The target was a DUF1828 domain-containing protein from Methanomassiliicoccales.

Target sequence: MVAGIRSSLSMADVDGMIAEMKEALCPEVSAEEVGKDTYRIHTGYFFQDGDELYIVLRRGENGWVLTDNGHTVMWLSYEDFELTESQMSALTRTPPCSYARYDGGCIWVPIGETDAGGAIRSIVQVILGAADLLYLNRRNARIMPS

Starting antibody Fv, numbered sequentially along each chain: VH: QVQLQESGPGLVAPSQSLSITCTVSGFSLTDALINWVRQPPGKGLEWLGMIQGDILIDYNSALKSRLSISKDNSKSQVFLKMNSLHTDDTARYYCARNRMGFMHYWGQGTTLTVSS VL: DIVLTQSPASLSASVGETVTITCRASGNIGGWVAWYQQKQGKSPQLLVYSANRLADGVPSRFSGSGSGTQYSLKINSLQPEDFGSYYCQHDNGESSTFGGGTKLEIK

A model of the two together, with the target as the first chain:
Amino acid sequence: MVAGIRSSLSMADVDGMIAEMKEALCPEVSAEEVGKDTYRIHTGYFFQDGDELYIVLRRGENGWVLTDNGHTVMWLSYEDFELTESQMSALTRTPPCSYARYDGGCIWVPIGETDAGGAIRSIVQVILGAADLLYLNRRNARIMPS
Amino acid sequence: QVQLQESGPGLVAPSQSLSITCTVSGFSLTDALINWVRQPPGKGLEWLGMIQGDILIDYNSALKSRLSISKDNSKSQVFLKMNSLHTDDTARYYCARNRMGFMHYWGQGTTLTVSS
Amino acid sequence: DIVLTQSPASLSASVGETVTITCRASGNIGGWVAWYQQKQGKSPQLLVYSANRLADGVPSRFSGSGSGTQYSLKINSLQPEDFGSYYCQHDNGESSTFGGGTKLEIK
């Protein structure tokens, strides 16, 4: 037993490896207060053009909410892509994405049906899925006869 | 077919309160983003606030102290309450539903006159 | 808070003319702009959203353009039904504001 000094984890300690995985995944999340009860959440995920995903944590009437405030739909519009309700319904059909709501151009996840970790995973996965629809269109355009 | 329809008291005295109801059909109100907008006679449009889902409510900062937005999903109704009415609150009041970040669907509006 | 300044406040034009209405924002609004038409006694109707996208059922003679702080609505070949008031709007996902409006009248 190595006492008093932090050491490399042995191969016999799966819990230590899990802790290292968690540390590597978690340091990319930070919060910046941008208004009363409103925090910009920096996830370290980006759109394909290098813009960071826009996600805020806001206090709602009965709890906290993660929302993009409509930025994802606006980002797609810069790329001349219109996300349909049918496409968004498909993106939010199954867990963890089914915690996300979509209407009016906004994507949001109430914190309550899932914890904050589940909520951030849900909204990030839905936003990136929506952005991937644009990428699929670009791929199809490259293979179309001209 | 998305429809919104406003109803209200029509005439109210100054210093009183009002409640205007927006009744919706053709979509589920549960997750919808509904705005309130007013227009004084002969003047432009003024955004009052919005409600999204059961949880997010935002107000025009100049009017926030007098406004309250709520809803009843089972009745498909959104409510605008305004306290401490002034004669300059006389306006046509609209509810509108967002699509793609902007107000694609509007009600016909209801007129409120604030007069002694 | 973003302030939208529309110009001109009023405009007279003949059927068949092309007109342009402008909306200037007090700060960069990133294409978060819509244009609405309101005929006298009627509700506003969306024409253009996200700066340059036509709403459903809007004739192609309408177009929106702009970036940053400067945005425009262009109406080609005016028709009798195009006369009325026009408003620009900015929405940032948490609040909204309208321009002061432009009244378009038949000459």
């Amino acid at each position: 037993m190595v006492a008093g000094i932090r050491s490399s984890l042995s191969m016999a300690d799966v819990d230590g490896m899990i802790a290292e995985m968690k540390e590597a995944l978690c340091p990319e999340v930070s919060a910046e207060e941008v208004g009363k009860d409103t925090y910009r959440i920096h996830t370290g995920y980006f759109f394909q053009d290098g813009d960071e995903l826009y996600i805020v944590l806001r206090r709602g009437e009965n709890g906290w909410v993660l929302t993009d405030n409509g930025h994802t739909v606006m980002w797609l519009s810069y790329e001349d892509f219109e996300l349909t309700e049918s496409q968004m319904s498909a993106l939010t059909r199954t867990p963890p994405c089914s915690y996300a709501r979509y209407d009016g151009g906004c994507i949001w996840v109430p914190i309550g049906e899932t914890d904050a970790g589940g909520a951030i995973r849900s909204i990030v996965q839905v936003i990136l899925g929506a952005a991937d629809l644009l990428y699929l269109n670009r791929r199809n355009a490259r293979i179309m006869p001209s | 077919q998305v429809q919104l329809q406003e109803s209200g008291p029509g005439l109210v005295a100054p210093s009183q309160s009002l409640s205007i109801t927006c009744t919706v059909s053709g979509f589920s109100l549960t997750d919808a983003l509904i705005n309130w907008v007013r227009q004084p006679p002969g003047k432009g449009l003024e955004w009052l606030g919005m409600i999204q889902g059961d949880i997010l409510i935002d107000y025009n900062s100049a009017l926030k102290s007098r406004l309250s937005i709520s809803k009843d999903n089972s009745k498909s109704q959104v409510f605008l309450k305004m306290n401490s009415l002034h004669t300059d609150d006389t306006a046509r009041y609209y509810c509108a539903r967002n699509r793609m970040g902007f107000m694609h669907y509007w009600g016909q509006g209801t007129t409120l006159t604030v007069s002694s | 808070d973003i302030v939208l300044t529309q110009s001109p406040a009023s405009l007279s034009a003949s059927v068949g003319e092309t007109v342009t209405i402008t909306c200037r924002a007090s700060g960069n609004i990133g294409g978060w702009v819509a244009w609405y038409q309101q005929k006298q006694g009627k509700s506003p109707q969306l024409l253009v959203y996200s700066a340059n996208r036509l709403a459903d059922g809007v004739p192609s003679r309408f177009s929106g353009s702009g970036s940053g702080t400067q945005y425009s609505l262009k109406i080609n070949s005016l028709q009798p039904e195009d006369f009325g008031s026009y408003y620009c709007q900015h929405d940032n996902g948490e609040s909204s504001t309208f321009g002061g409006g432009t009244k378009l009248e038949i000459k």

All structures and outcomes here came from computational prediction, and no affinity was measured.

The first mutant carried L:G31R in CDR-L1 (L: marks the light chain and H: the heavy; unprefixed residues are the target's). The glycine had only grazed Met74. The mutant scored above the starting design and became the template. L:Arg31 lay against Met74, Ser77 and Tyr78 and hydrogen-bonded to the side chain and backbone of Ser77. A long side chain with a polar tip probably suited this helix, which offered both greasy surface and hydrogen-bond partners.

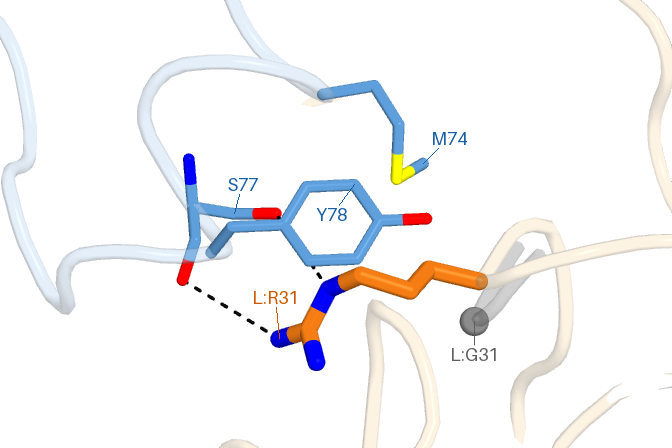
L:G31R beside Met74, Ser77 and Tyr78, with the old side chain gray, the new one orange and target residues blue. Each close-up shows one of several predicted models, with close polar atoms joined by dashes; some don't hold up in repeat predictions, and the text doesn't count them.

L:G93M replaced a CDR-L3 glycine that had little contact with Arg58 and Asn69. It scored level with the template and was set aside. The methionine reached Asn69 and Cys106, but L:Arg31 lost its bond to the Ser77 backbone and L:Arg53 rearranged, perhaps offsetting the gain.

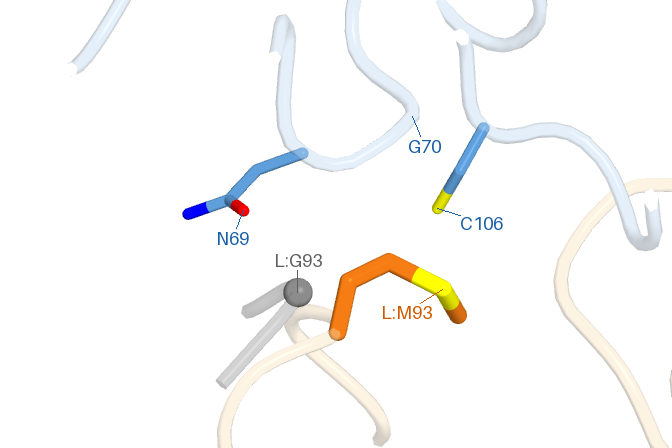
L:G93M with Asn69, Gly70 and Cys106.

H:Q52V in CDR-H2 was paired with L:R53V in CDR-L2. The glutamine had rested on Cys106 and Trp108, while the arginine had touched Ser77 and Asp80, bonded to the Phe81 backbone and formed a salt bridge with Glu82. The pair scored far below the template, and no reliable complex was predicted. Valine lacks the reach and polarity of either residue, but the two effects could not be separated.

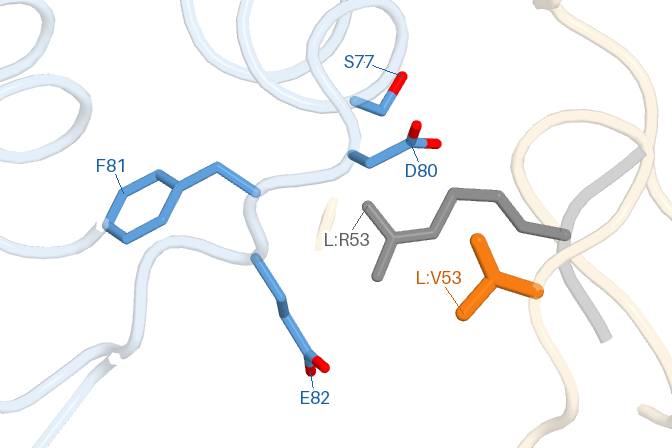
L:R53V with Ser77, Asp80, Phe81 and Glu82.

In CDR-H3, H:R99L replaced an arginine that formed a salt bridge with Glu82. This mutant fell far below the template. The leucine settled against Gly104 and the binder shifted on the target, suggesting that the charge pair had helped hold this template in place.

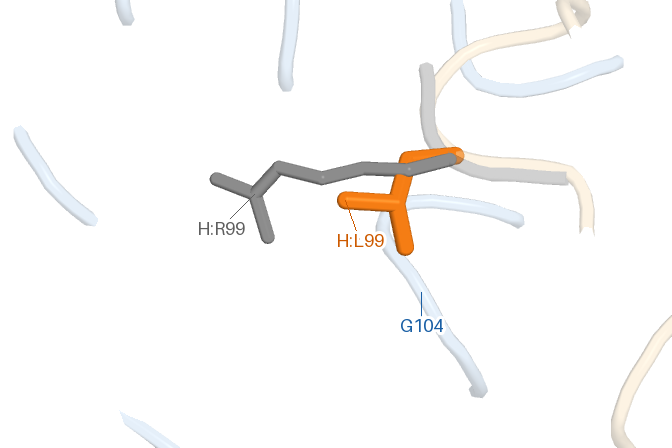
H:R99L near Gly104, with the old binder laid onto the new pose.

The same edit, again removing the Glu82 salt bridge, was combined with H:G101L in CDR-H3, where the glycine had made a backbone-to-backbone hydrogen bond with Gly104. The combination scored above the template, and both edits were carried forward. H:Leu101 kept that bond and packed against Gly70, Val73, Met74 and Gly105, while H:Leu99 hardly met the target. Since H:R99L alone had done badly, the recovery was attributable to H:Leu101, which probably filled a nonpolar hollow between the helix and the Gly104 loop.

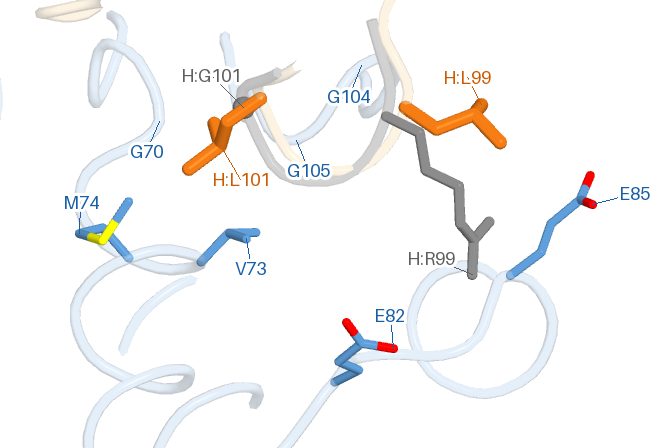
H:G101L and H:R99L with Gly70, Val73, Met74, Glu82, Gly104 and Gly105.

L:S50I in CDR-L2 was tested with L:G93M. The serine had sat at the edge of Met74 and Ser77, and the glycine at the edge of Arg58 and Asn69. Scoring above the template, this mutant replaced it. L:Ile50 covered Met74, and L:Met93 again met Asn69 and Cys106. Added nonpolar packing plausibly helped, but L:G93M had been neutral only on an earlier template, so neither edit could be credited alone.

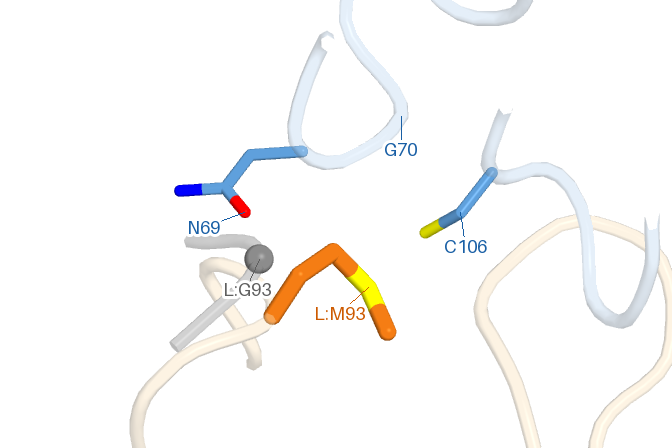
L:G93M among Asn69, Gly70 and Cys106.

H:A32Y changed a CDR-H1 alanine just within reach of Asp103, and L:Y49H changed a framework tyrosine hydrogen-bonded to Glu82. Together they scored far below the template and gave no trustworthy pose. The added bulk may have crowded Asp103, or the shorter histidine may have missed Glu82.

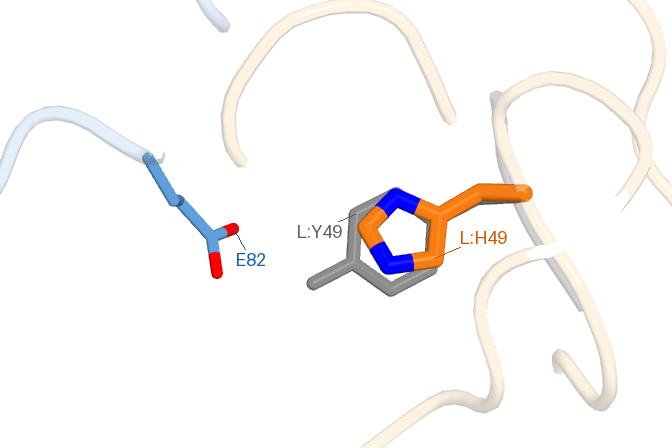
L:Y49H near Glu82, with the mutant laid onto the template's pose.

H:L101K and L:R31Q altered the leucine against Gly70, Val73 and Gly105 and the arginine spanning Met74, Ser77 and Tyr78. The result ranked far below the template. The lysine kept the Gly104 backbone bond but turned toward Asn69, and L:Glu94 lost its contacts with Asn69 and Arg58. The glutamine retained only Met74. A charge probably fitted the hollow poorly, although the shorter reach along the helix could also have contributed.

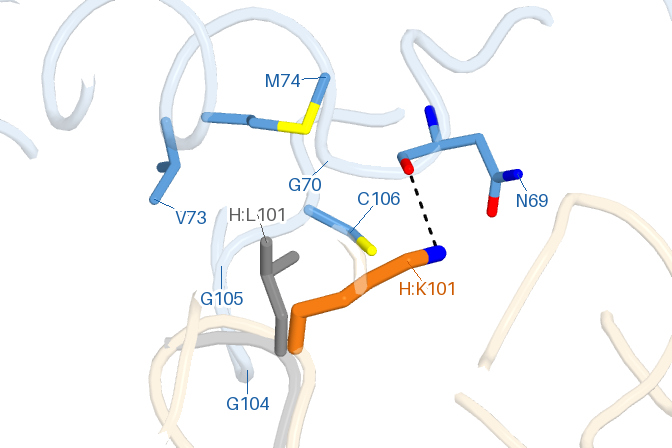
H:L101K with Asn69, Gly70, Val73, Met74, Gly104 and Gly105.

L:W32N exchanged the CDR-L1 tryptophan lying over Gly70, His71 and Met74, and L:M93L the methionine against Asn69 and Cys106. This mutant also scored far below the template. The leucine preserved the methionine's contacts, whereas the asparagine reached only Met74. Loss of the broad ring was therefore the likelier cause, though it was not tested alone.

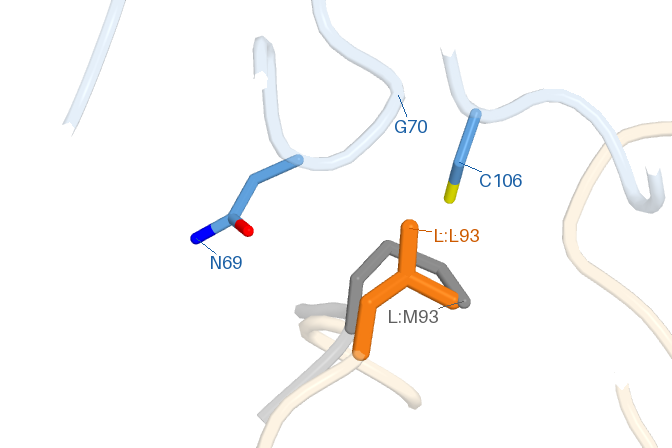
L:M93L with Asn69, Gly70 and Cys106.

H:I55N replaced a CDR-H2 isoleucine that touched Gly60, Val65 and Pro110 and bonded backbone-to-backbone with Glu61. It scored on a par with the template, which was retained. The asparagine kept the Glu61 bond and the Pro110 contact and hydrogen-bonded to Trp108, apparently compensating for the lost nonpolar packing.

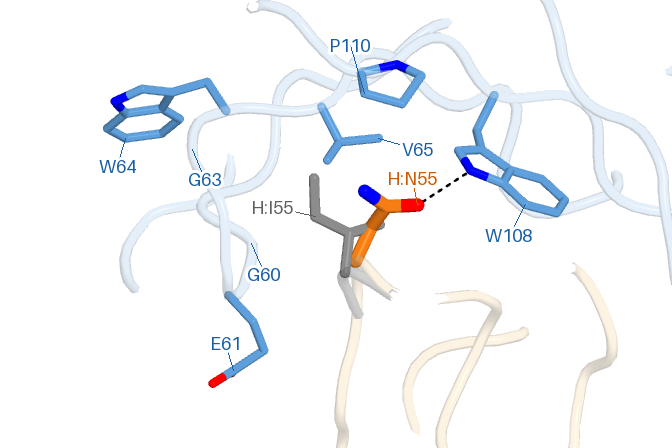
H:I55N with Gly60, Glu61, Val65, Trp108 and Pro110.

H:D31W in CDR-H1 accompanied H:M100Q in CDR-H3. The aspartate had lain against Arg101 and Trp108, forming a salt bridge with the former, and the methionine against Val73 and Glu82. The mutant scored about even with the template and was not kept. The tryptophan touched the same residues without the salt bridge, while the glutamine left Val73 and bonded to Tyr102 and the Leu83 backbone. Gains and losses may have cancelled.

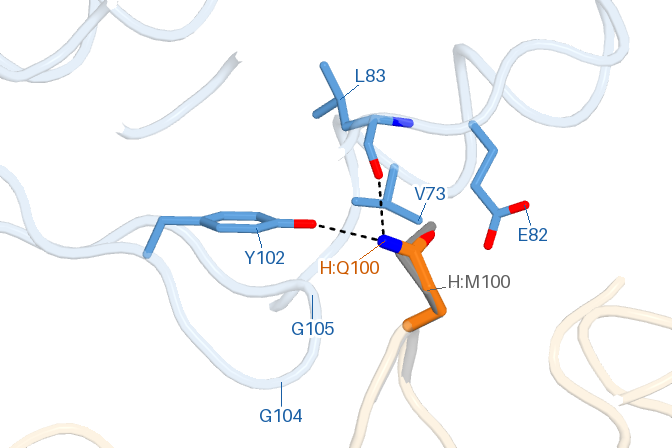
H:M100Q with Val73, Glu82, Leu83 and Tyr102.

H:L99V and H:L101T shortened both CDR-H3 leucines, one skimming Gly104 and the other seated against Gly70, Val73 and Gly105. The pair scored below the template. The valine remained marginal, and the threonine kept only the Gly104 backbone bond. Emptying the hollow was the probable cost.

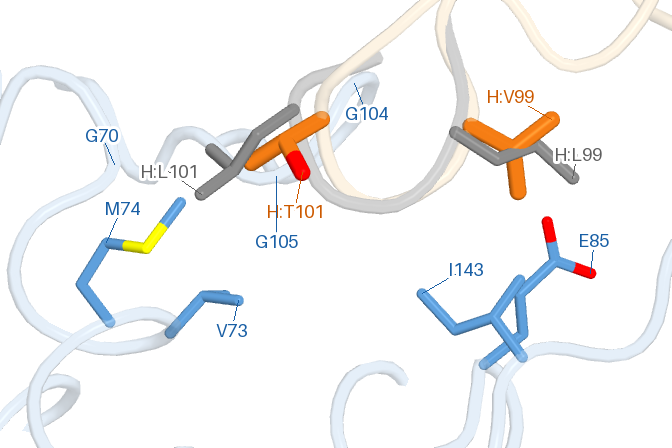
H:L101T and H:L99V with Gly70, Val73, Met74, Gly104 and Gly105.

L:I50H put a polar ring in place of the isoleucine on Met74. It scored much the same as the template, which stayed. The histidine touched Met74 and Ser77, while L:Arg53 lost its contacts with Ser77 and Phe81. Covering Met74 from here evidently did not require an aliphatic side chain.

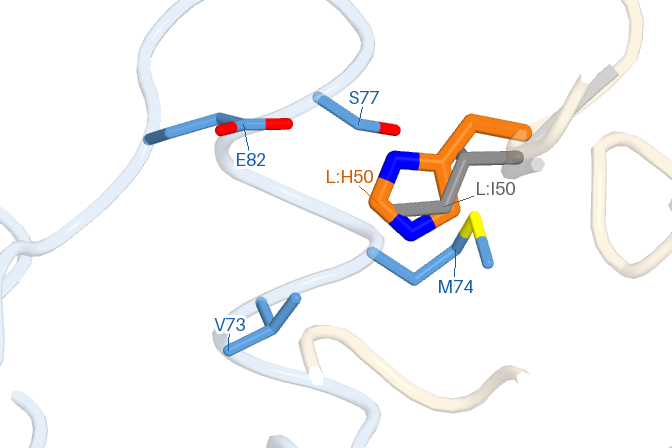
L:I50H with Val73, Met74, Ser77 and Glu82.

H:Q52L replaced the glutamine on Cys106 and Trp108. The mutant scored neither above nor below the template and was dropped. The leucine retained only Trp108, suggesting that the amide was dispensable.

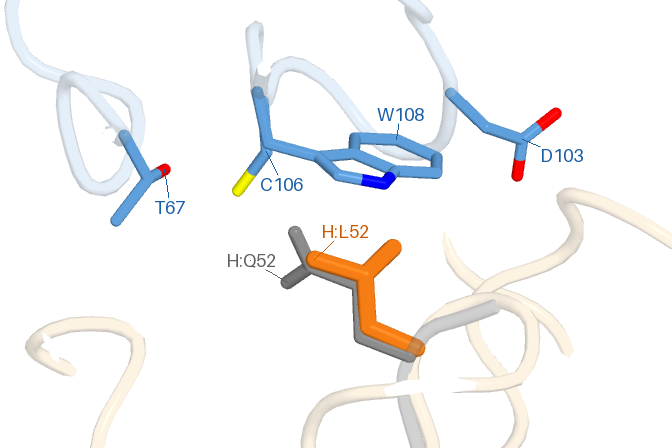
H:Q52L with Thr67, Asp103, Cys106 and Trp108.

H:D31T and H:Q52E changed the aspartate paired with Arg101 and the glutamine on Cys106, both of which also touched Trp108. They scored far below the template, and the complex could not be modelled with confidence. An acid near Asp103 may have been repelled. The lost salt bridge was a weaker explanation, because the H:D31W mutant had tolerated that loss, but neither edit was isolated.

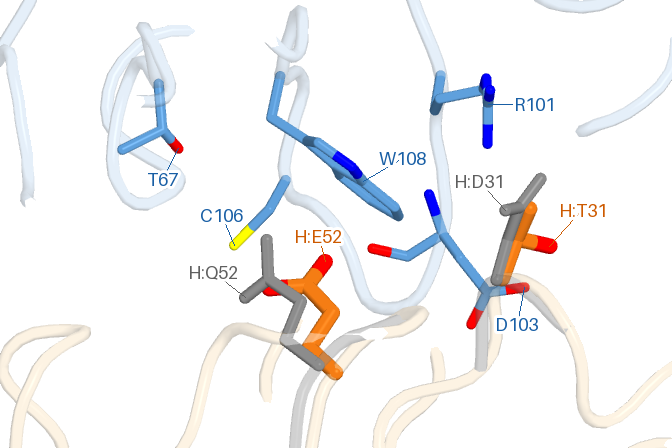
H:Q52E and H:D31T with Arg101, Asp103, Cys106 and Trp108, the mutant laid onto the template's pose.

H:D54W enlarged a CDR-H2 aspartate that only brushed Glu61. It scored level with the template and was not adopted. The tryptophan spread over Arg101, Trp108 and Pro110, and the contacts did not explain why this brought no benefit.

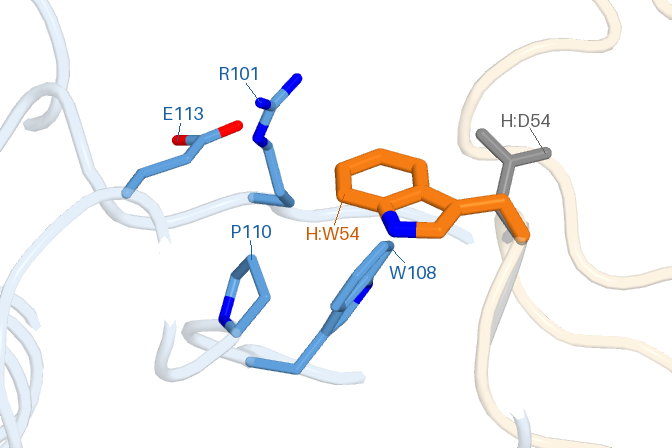
H:D54W with Arg101, Trp108, Pro110 and Glu113.

L:W32F and L:M93F placed phenylalanines where the tryptophan had covered Gly70, His71 and Met74 and the methionine had met Asn69 and Cys106. This mutant scored below the template. Both rings kept those contacts, and L:Phe93 added Gly70 and a backbone bond to Arg58, although L:Ile50 lost Met74. The contacts offered no clear explanation for the decline.

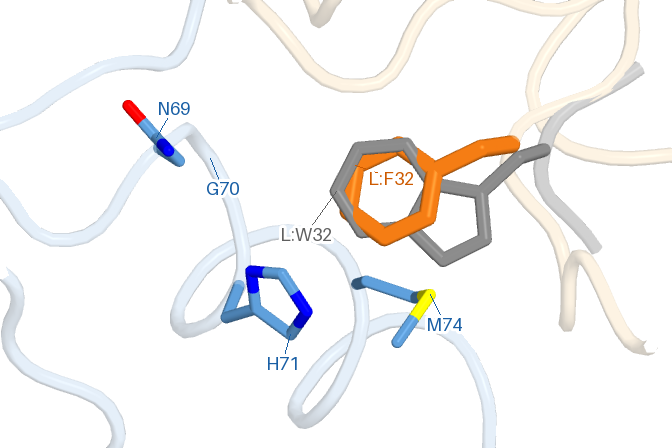
L:W32F with Asn69, Gly70, His71 and Met74.

The best design carried H:R99L, H:G101L, L:G31R, L:S50I and L:G93M. It scored far above the starting design, and its interface was predicted with confidence.

Final sequence: VH: QVQLQESGPGLVAPSQSLSITCTVSGFSLTDALINWVRQPPGKGLEWLGMIQGDILIDYNSALKSRLSISKDNSKSQVFLKMNSLHTDDTARYYCARNLMLFMHYWGQGTTLTVSS VL: DIVLTQSPASLSASVGETVTITCRASGNIGRWVAWYQQKQGKSPQLLVYIANRLADGVPSRFSGSGSGTQYSLKINSLQPEDFGSYYCQHDNMESSTFGGGTKLEIK

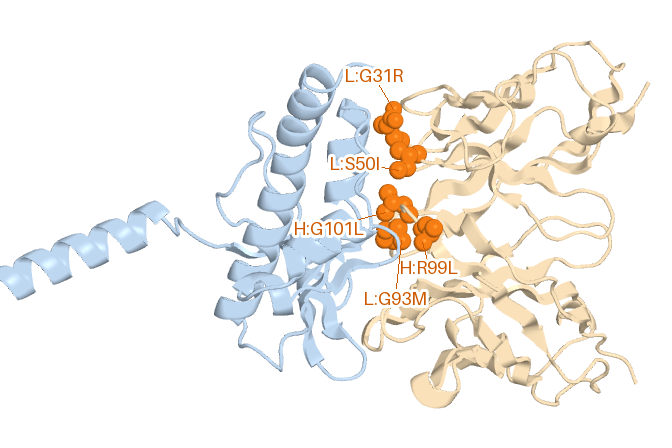
The final complex, with the target pale blue, the binder pale orange and side chains that differ from the start as orange spheres.

Overall, the predictions favored close coverage of the target helix around Met74 and the hollow beside it. That meant a leucine-sized nonpolar side chain at H:101, with its backbone bonded to Gly104, and a long arginine at L:31 reaching Ser77 and Tyr78. Paired edits also pointed to a broad tryptophan at L:32. Isoleucine or histidine served at L:50, and methionine at L:93 bridged Asn69 and Cys106. Around this core, the best design kept salt bridges from H:Asp31 to Arg101, H:Asp58 to Arg58 and H:Arg97 to Asp103, and hydrogen bonds from L:Tyr49 to Glu82 and L:Arg53 to the Phe81 backbone. H:52, H:54 and H:55 each accepted a substitution without gain.

The predictions disfavored replacing H:Arg99 with leucine while the hollow was still empty. With less certainty, because the edits came in pairs, they also argued against a charged or small polar residue at H:101, smaller residues at L:31, L:32, L:49 or L:53, bulk at H:32 and an acid at H:52.